The target is an Rrf2 family transcriptional regulator, or possibly one domain of it, from a Chloroflexota bacterium. The binder is a 64-residue minibinder built around two helices.

Target sequence: MRMSSQVEYGLRAMLDIALNGSEGPVQAGDIHRRQGIDEHFISQILLMLRRAGLIESLRGRQGGHRLARPASLITVLEIIEALEGSDEARDRTGRGNIIEVAVVRDAWNEARDRVRCCFRDVTLADLCERRNALSTSSYMI

Starting binder: DPDREDYKKYYAEIEGFWAKNADAWKNGSPEERAEVWEKWEKYRAKRKAWYDERVEENERRRRQ

Co-folded model of the target and the binder:
């Protein structure tokens, strides 16, 4: 099971906004600089997150992005769904009538659905806590 | 800096709304979550309008 680049970049962007957004809105350029994510991808990621209602964009000289809700009230599953959607439930094997394909794809989709359910109870705040714990520990390394 | 102070006030008001409604959002029925969401949309619209007016006023003052 492999995390897509969009999901990874979106989770990193949300984490960055959560950690840096209390003193002012977070700008796309700051995310690029801190996370090393290409600005083109960041722009697309932020648009997807905004459309899903997970961030809002604020205008003005000090404009940028903030979380729409506190990090403790945003689930990782919500972020994943904003970036991948839910069209996997509608993607039937269709015209390919090979039974072995259907069996393999159904097994894969069942496993992916269980992994997605694991993120239903994980919040962005939980990721912030994990990040902060690692930062303290890795200082010794 | 008036931009930063206005942002921090806006931020605190949004956090205050969610602190008050967090339990219903996290643990509520689908109907309770929908009610929180409806309250949120109205609340956010009013606070965003205030914030947008502050941005414009701060810009006007800087031009003088």
């Amino acid at each position: 099971m492999r995390m897509s680049s969009q999901v990874e970049y979106g989770l990193r962007a949300m984490l960055d906004i959560a950690l840096n957004g209390s003193e002012g809105p977070v700008q796309a350029g700051d995310i690029h600089r801190r996370q090393g994510i290409d600005e083109h991808f960041i722009s697309q990621i932020l648009l997807m997150l905004r459309r899903a209602g997970l961030i809002e964009s604020l205008r003005g000289r000090q404009g940028g992005h903030r979380l729409a809700r506190p990090a403790s009230l945003i689930t990782v599953l919500e972020i994943i769904e904003a970036l991948e959607g839910s069209d996997e439930a509608r993607d039937r094997t269709g015209r390919g009538n090979i039974i072995e394909v259907a069996v393999v794809r159904d097994a894969w989709n069942e496993a992916r659905d269980r992994v997605r359910c694991c993120f239903r109870d994980v919040t962005l705040a939980d990721l912030c806590e994990r990040r902060n714990a690692l930062s303290t520990s890795s200082y010794m390394i | 800096d008036p931009d930063r102070e206005d942002y921090k006030k806006y931020y605190a008001e949004i956090e205050g709304f969610w602190a008050k409604n967090a339990d219903a959002w996290k643990n509520g029925s689908p109907e309770e979550r929908a009610e929180v969401w409806e309250k949120w949309e109205k609340y956010r619209a009013k606070r965003k309008a205030w914030y947008d007016e502050r941005v414009e006023e701060n810009e006007r003052r800087r031009r003088q």

The site on the target includes a loop running from Glu23 to Pro25, strand residues Glu56 to Leu58 and Arg66, the loop from Arg59 to Gln62, and a further stretch carrying Ala68, Arg69, Pro70 and Leu73. All the structures and binding outcomes here are computed, and none has been measured. Each variant is compared with the baseline, the best design up to that point, and every mutation is in the binder.

The first variant combines p.Trp18Phe, p.Lys48Met and p.Val55Gln, and it ranks far lower than the starting design. Originally, Trp18 on the first helix rests against the target's Arg69, Pro70 and Leu73. On the second helix, Lys48 lies against target Leu58, and Val55 grazes target Arg59 and Gly60. The variant cannot be placed reliably on the target, so there are no new contacts to read, and no single mutation can be blamed.

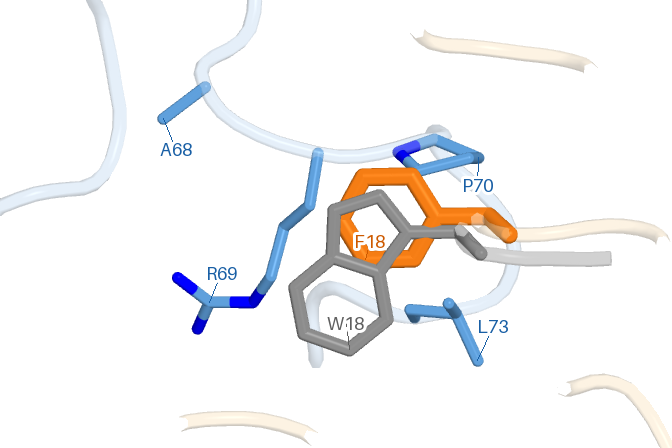
Position 18 in p.Trp18Phe beside Ala68, Arg69, Pro70 and Leu73, with the old side chain in gray, the new one in orange and target residues in blue. Each close-up shows one of several predicted models, with close polar atoms joined by dashes; the text counts only contacts that most of the models share.

With p.Lys8Tyr, predicted affinity is about the same. Lys8, on the first helix, forms a salt bridge with target Glu23, whereas tyrosine finds no lasting partner. That charge pair seems dispensable, as exposed salt bridges often are. The baseline keeps lysine.

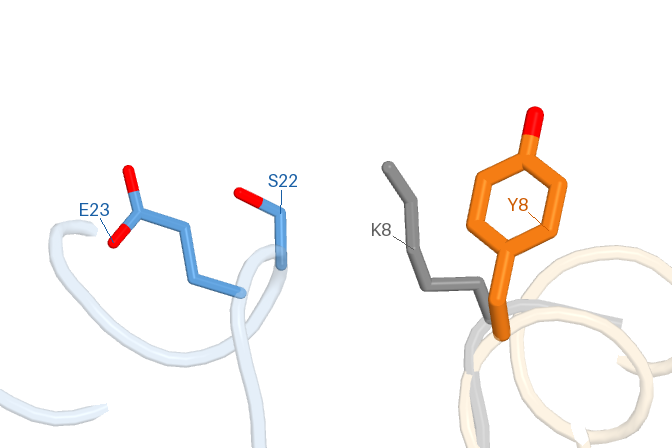
The p.Lys8Tyr site with target Ser22 and Glu23.

Together, p.Arg47Gln, p.Lys48Arg and p.Glu56Asp are expected to enhance affinity. All three lie on the second helix. Arg48 keeps the contact with target Leu58 and adds a salt bridge to target Glu56 and a hydrogen bond to the backbone of Ser57. Binder Asp56 pairs with target Arg59 just as the glutamate did, and position 47 has no stable contact before or after. Arginine's extra bonds are a tempting explanation, but this variant cannot separate the mutations. All three enter the baseline.

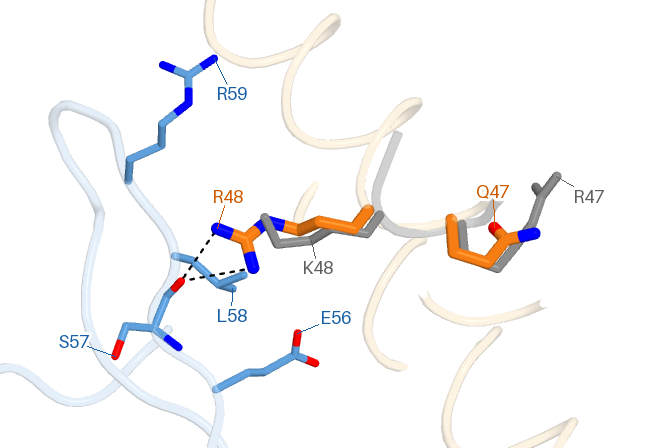
The p.Lys48Arg and p.Arg47Gln mutations with target Glu56, Ser57, Leu58 and Arg59.

Next comes p.Tyr11Asp, on the first helix, which is predicted to bind better. Tyrosine leans on target Ser22, while aspartate forms a salt bridge with target Arg66. The rest of the helix adjusts too. Binder Tyr7 gains a hydrogen bond to Arg66, and Trp18 and Trp25 gain hydrogen bonds to the backbone of target Ala68 and Leu73, respectively. In exchange, Tyr7 lets go of target Gly21 and Glu23, and Lys8 loses its salt bridge. A negative charge near Arg66 appears to seat the helix more favorably, and Asp11 is carried forward.

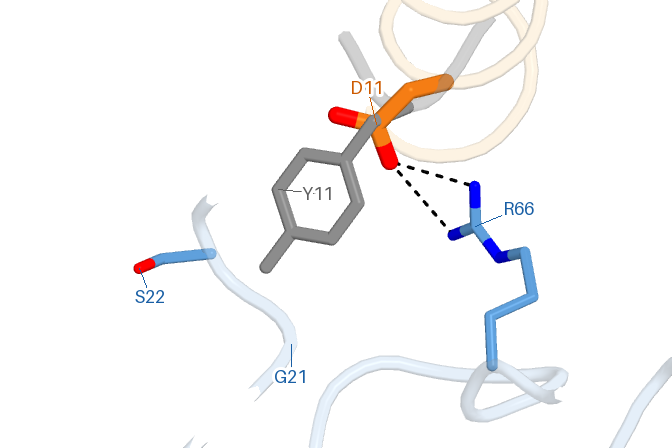
The p.Tyr11Asp site with target Gly21, Ser22 and Arg66.

A variant carrying p.Arg4Trp, p.Tyr10Phe and p.Asp56Asn ranks about level with the baseline. Near the start of the first helix, Trp4 lies against target Glu23, Gly24 and Gln62 but gives up arginine's polar bonds to Glu23. Phe10, lacking a hydroxyl, loses the hydrogen bond to target Glu56 while staying on Leu58. Binder Asn56 holds target Arg59 by a hydrogen bond in place of a salt bridge. Elsewhere, binder Arg44 and Arg48 gain salt bridges to target Glu56, and Tyr7 loses its hydrogen bond to Arg66. Gains and losses may cancel, and none of the mutations is kept.

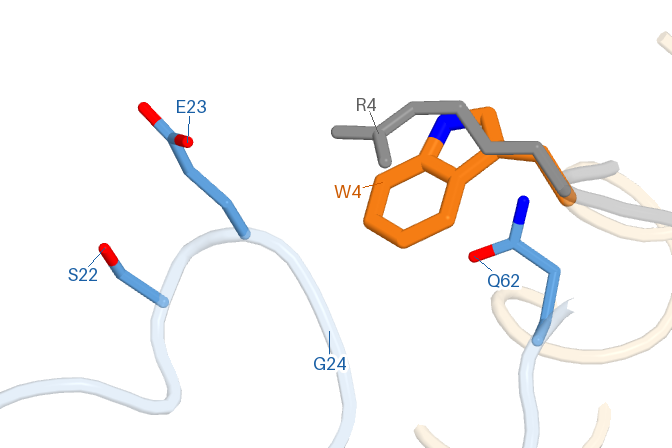
The p.Arg4Trp site with target Ser22, Glu23, Gly24 and Gln62.

Lengthening the acidic side chain with p.Asp11Glu leaves predicted affinity essentially unchanged. Glutamate only brushes target Gly21 and Arg66, without aspartate's salt bridge, and binder Lys8 picks up a hydrogen bond to the backbone of target Ser22. A negative charge in the neighborhood may be enough, even without close pairing. Asp11 stays.

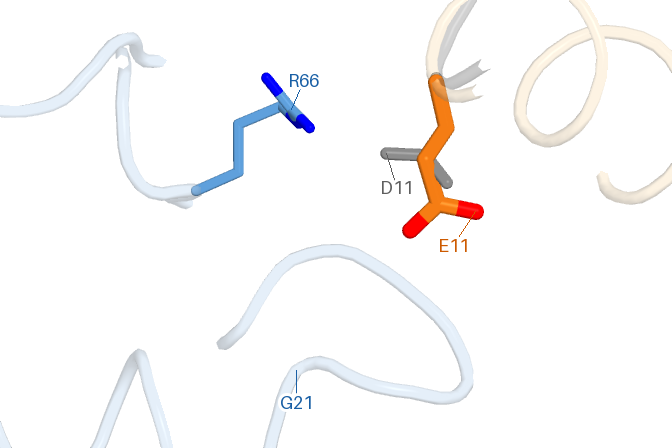
The p.Asp11Glu site with target Gly21 and Arg66.

At the binder's N-terminus, p.Asp1His makes no real difference by the score. Aspartate only skims target Gln62, and histidine makes no consistent contact, so there seems little to gain or lose here. The baseline is unchanged.

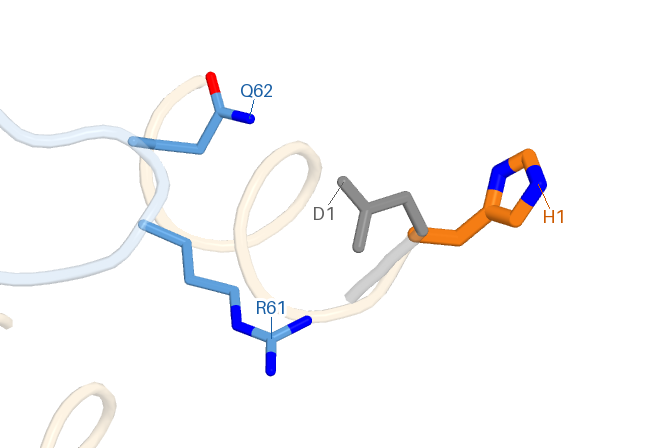
The p.Asp1His site with target Arg61 and Gln62.

The p.Glu59Gln variant is predicted to bind about as well as the baseline. Neither side chain at this position, late in the second helix, engages the target steadily. Binder Trp40 loses its contact with target Ala68, at no evident cost. The mutation is not adopted.

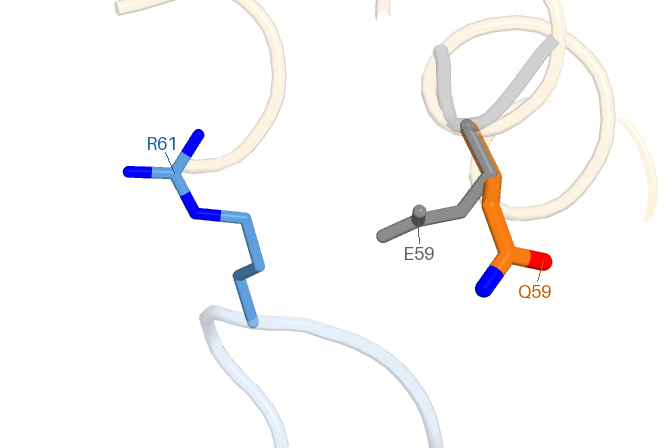
The binder's p.Glu59Gln site with target Arg61.

Combining p.Arg4Lys, p.Asp11Met and p.Arg44Lys is expected to reduce affinity sharply. Lys4 hardly reaches target Glu23, and Lys44, on the second helix, loses arginine's contact with target Glu56. Met11 rests on target Ser22, as tyrosine once did, with no salt bridge to Arg66. Binder Tyr7 leaves Arg66 for Gly21 and Glu23, and Trp18 loses its backbone hydrogen bond. This reversal of much of the earlier adjustment makes position 11 a suspect, though the two lysines may contribute. The baseline stands.

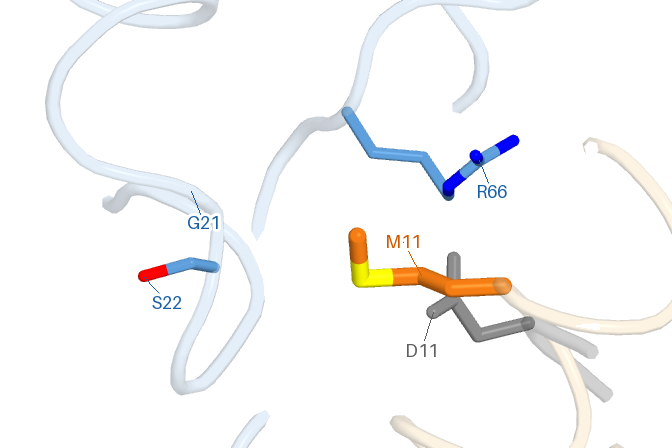
The p.Asp11Met site with target Gly21, Ser22 and Arg66.

On its own, p.Val55Lys is far inferior by the score. Valine fits against the target's Arg59 and Gly60, whereas lysine makes only glancing contact with them and with Gln62. Binder Tyr51 and Trp25 also lose their hydrogen bonds to the target backbone. A long, positive side chain probably suits this arginine-bearing loop less well than a compact, nonpolar one. Valine remains.

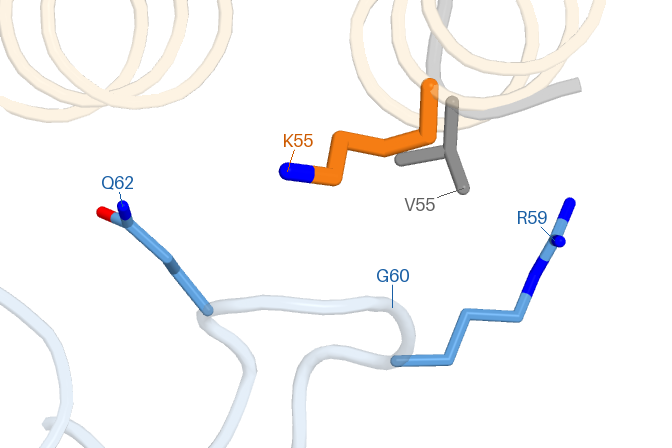
The p.Val55Lys site with target Arg59, Gly60 and Gln62.

For p.Trp18Leu, predicted affinity is much lower. Tryptophan spreads its rings over target Arg69, Pro70 and Leu73, and donates a hydrogen bond to the backbone of Ala68. With leucine, no dependable binding arrangement emerges. Leucine is smaller and has no side-chain donor, and neither it nor the phenylalanine tried earlier can do both jobs, which suggests that Trp18 is an anchor. The baseline retains it.

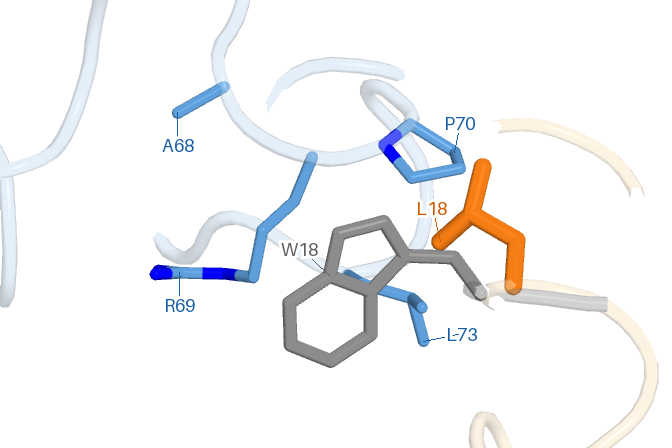
The p.Trp18Leu variant laid onto the earlier design's pose, with target Ala68, Arg69, Pro70 and Leu73.

The set p.Tyr7Ser, p.Arg48Glu and p.Tyr51Ile is predicted to bind much worse. Tyr7 covers target Gly24, Pro25, Leu58 and Arg66, while little serine just grazes Pro25 and Gln62. Tyr51 sits on target Leu58 and bonds to the backbone of Arg59, but isoleucine holds nothing steadily. Glu48 gives up arginine's contacts and brings a negative charge close to target Glu56. Lost packing around Leu58 and charge repulsion are both plausible causes, and their shares cannot be told apart. The set is dropped.

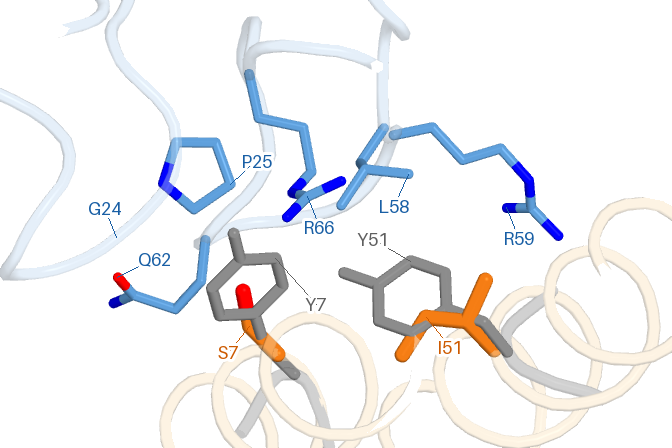
The p.Tyr7Ser and p.Tyr51Ile mutations with target Gly24, Pro25, Leu58, Arg59, Gln62 and Arg66.

Reversing a charge with p.Glu59Lys has no appreciable effect on the ranking. Lysine, like glutamate and glutamine, finds no regular partner on the target, so this binder position seems indifferent to charge. Glutamate stays.

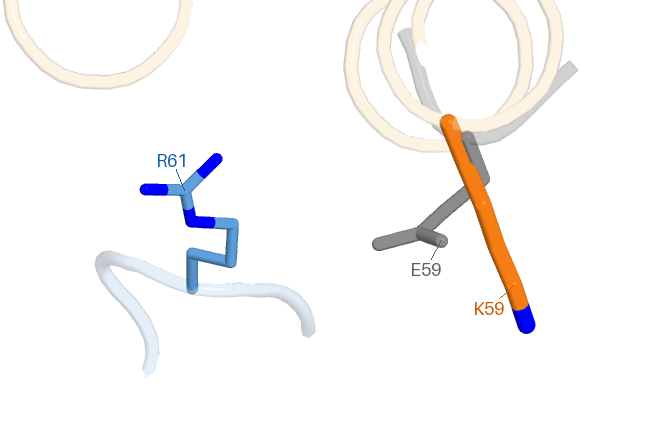
The binder's p.Glu59Lys site with target Arg61.

The first-helix mutation p.Ala22Trp ranks far lower. Both side chains touch target Leu73, but with the larger one, binder Trp18 loses its hydrogen bond to Ala68, Trp25 comes off Arg69, and Ile14 comes off Arg66. New contacts, from binder Trp37 to Arg69 and from Arg48 to target Glu56, evidently do not compensate. The added bulk probably pushes the helix out of its seat, and alanine is kept.

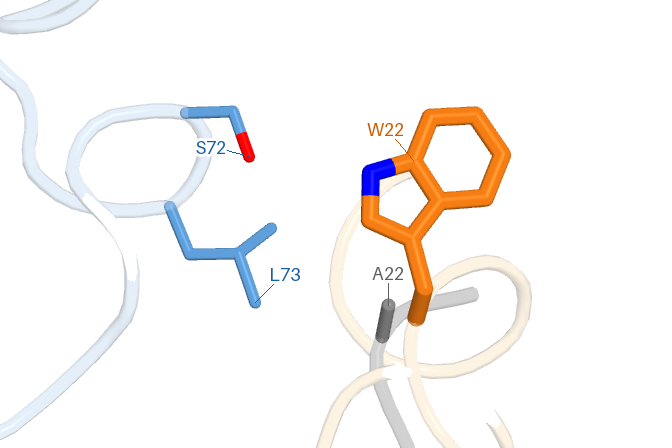
The binder's p.Ala22Trp site with target Ser72 and Leu73.

With p.Lys42Arg, the design is neither superior nor inferior by the score to any real degree. This second-helix position has no stable target contact with either residue, and the charge is conserved. The baseline keeps lysine.

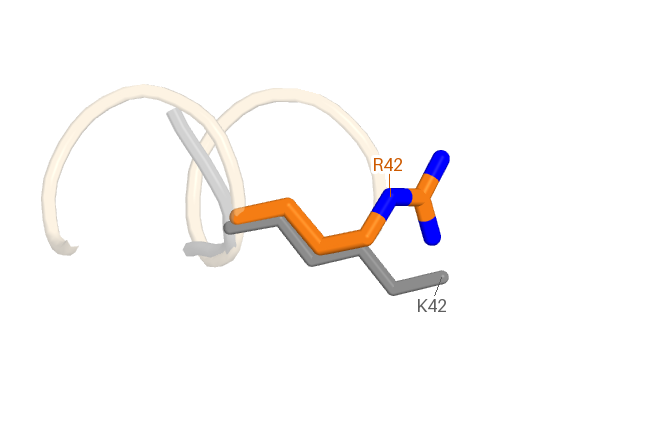
The p.Lys42Arg site, with no target residue close enough to be drawn.

Restoring the original residue with p.Arg48Lys gives a similar predicted affinity. Lysine still lies against target Leu58 but lacks the hydrogen bond to the Ser57 backbone. Arginine's salt bridge to target Glu56 is already absent in this baseline. Either long, basic side chain seems to serve, which cautions against crediting Arg48 alone for the earlier three-mutation gain. Arg48 remains.

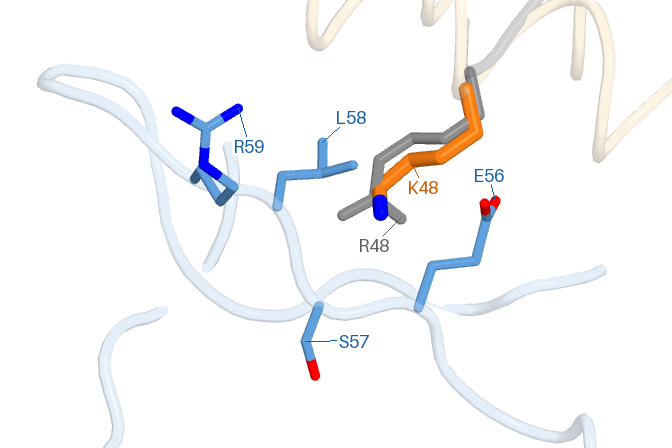
The p.Arg48Lys site with target Glu56, Ser57, Leu58 and Arg59.

The p.Asp11Asn mutation is expected to reduce affinity greatly. Asparagine is nearly the same shape as aspartate and still hydrogen bonds to target Arg66, but it is neutral. Binder Tyr7 and Lys8 return to their old partners, target Gly21 and Glu23, and the hydrogen bonds from Tyr7 to Arg66 and from both Trp18 and Trp25 to the target backbone disappear. Since glutamate is tolerated while the neutral replacements all appear in lower-ranking designs, charge is the likeliest explanation. Aspartate stays.

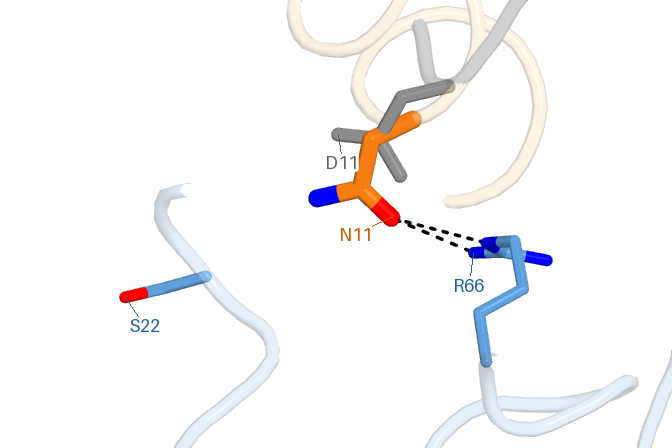
The p.Asp11Asn site with target Ser22 and Arg66.

The best design overall carries p.Tyr11Asp, p.Arg47Gln, p.Lys48Arg and p.Glu56Asp. It ranks far higher than the starting binder, and its interface is predicted with confidence.

Final binder: DPDREDYKKYDAEIEGFWAKNADAWKNGSPEERAEVWEKWEKYRAKQRAWYDERVDENERRRRQ

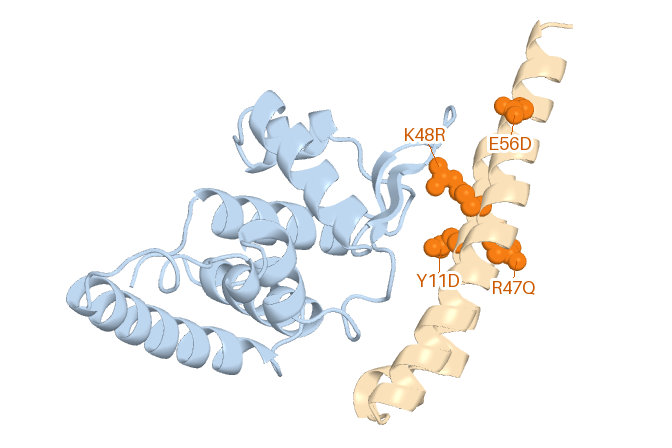
The whole final complex, with the target in pale blue, the binder in pale orange and side chains that differ from the start as orange spheres.

For this target, the predictions favor a negative charge at binder position 11, facing target Arg66, and a tryptophan at 18 that both covers the patch formed by Arg69, Pro70 and Leu73 and bonds to the backbone of Ala68. They favor a small residue at 22, leaving room for Trp18 and Trp25 around target Leu73, and a compact, nonpolar one at 55, against target Arg59 and Gly60. Around target Leu58, the best model has tyrosines at 7 and 51 and a long, basic residue at 48, though the tyrosines are only tested as part of a group. Binder positions 1, 8, 42 and 59 tolerate the replacements tried. The changes to avoid, going by the predictions, are neutralizing position 11, shrinking Trp18, crowding position 22, placing lysine at 55 and, less certainly, stripping the tyrosines from around Leu58 or putting an acid at 48 beside target Glu56.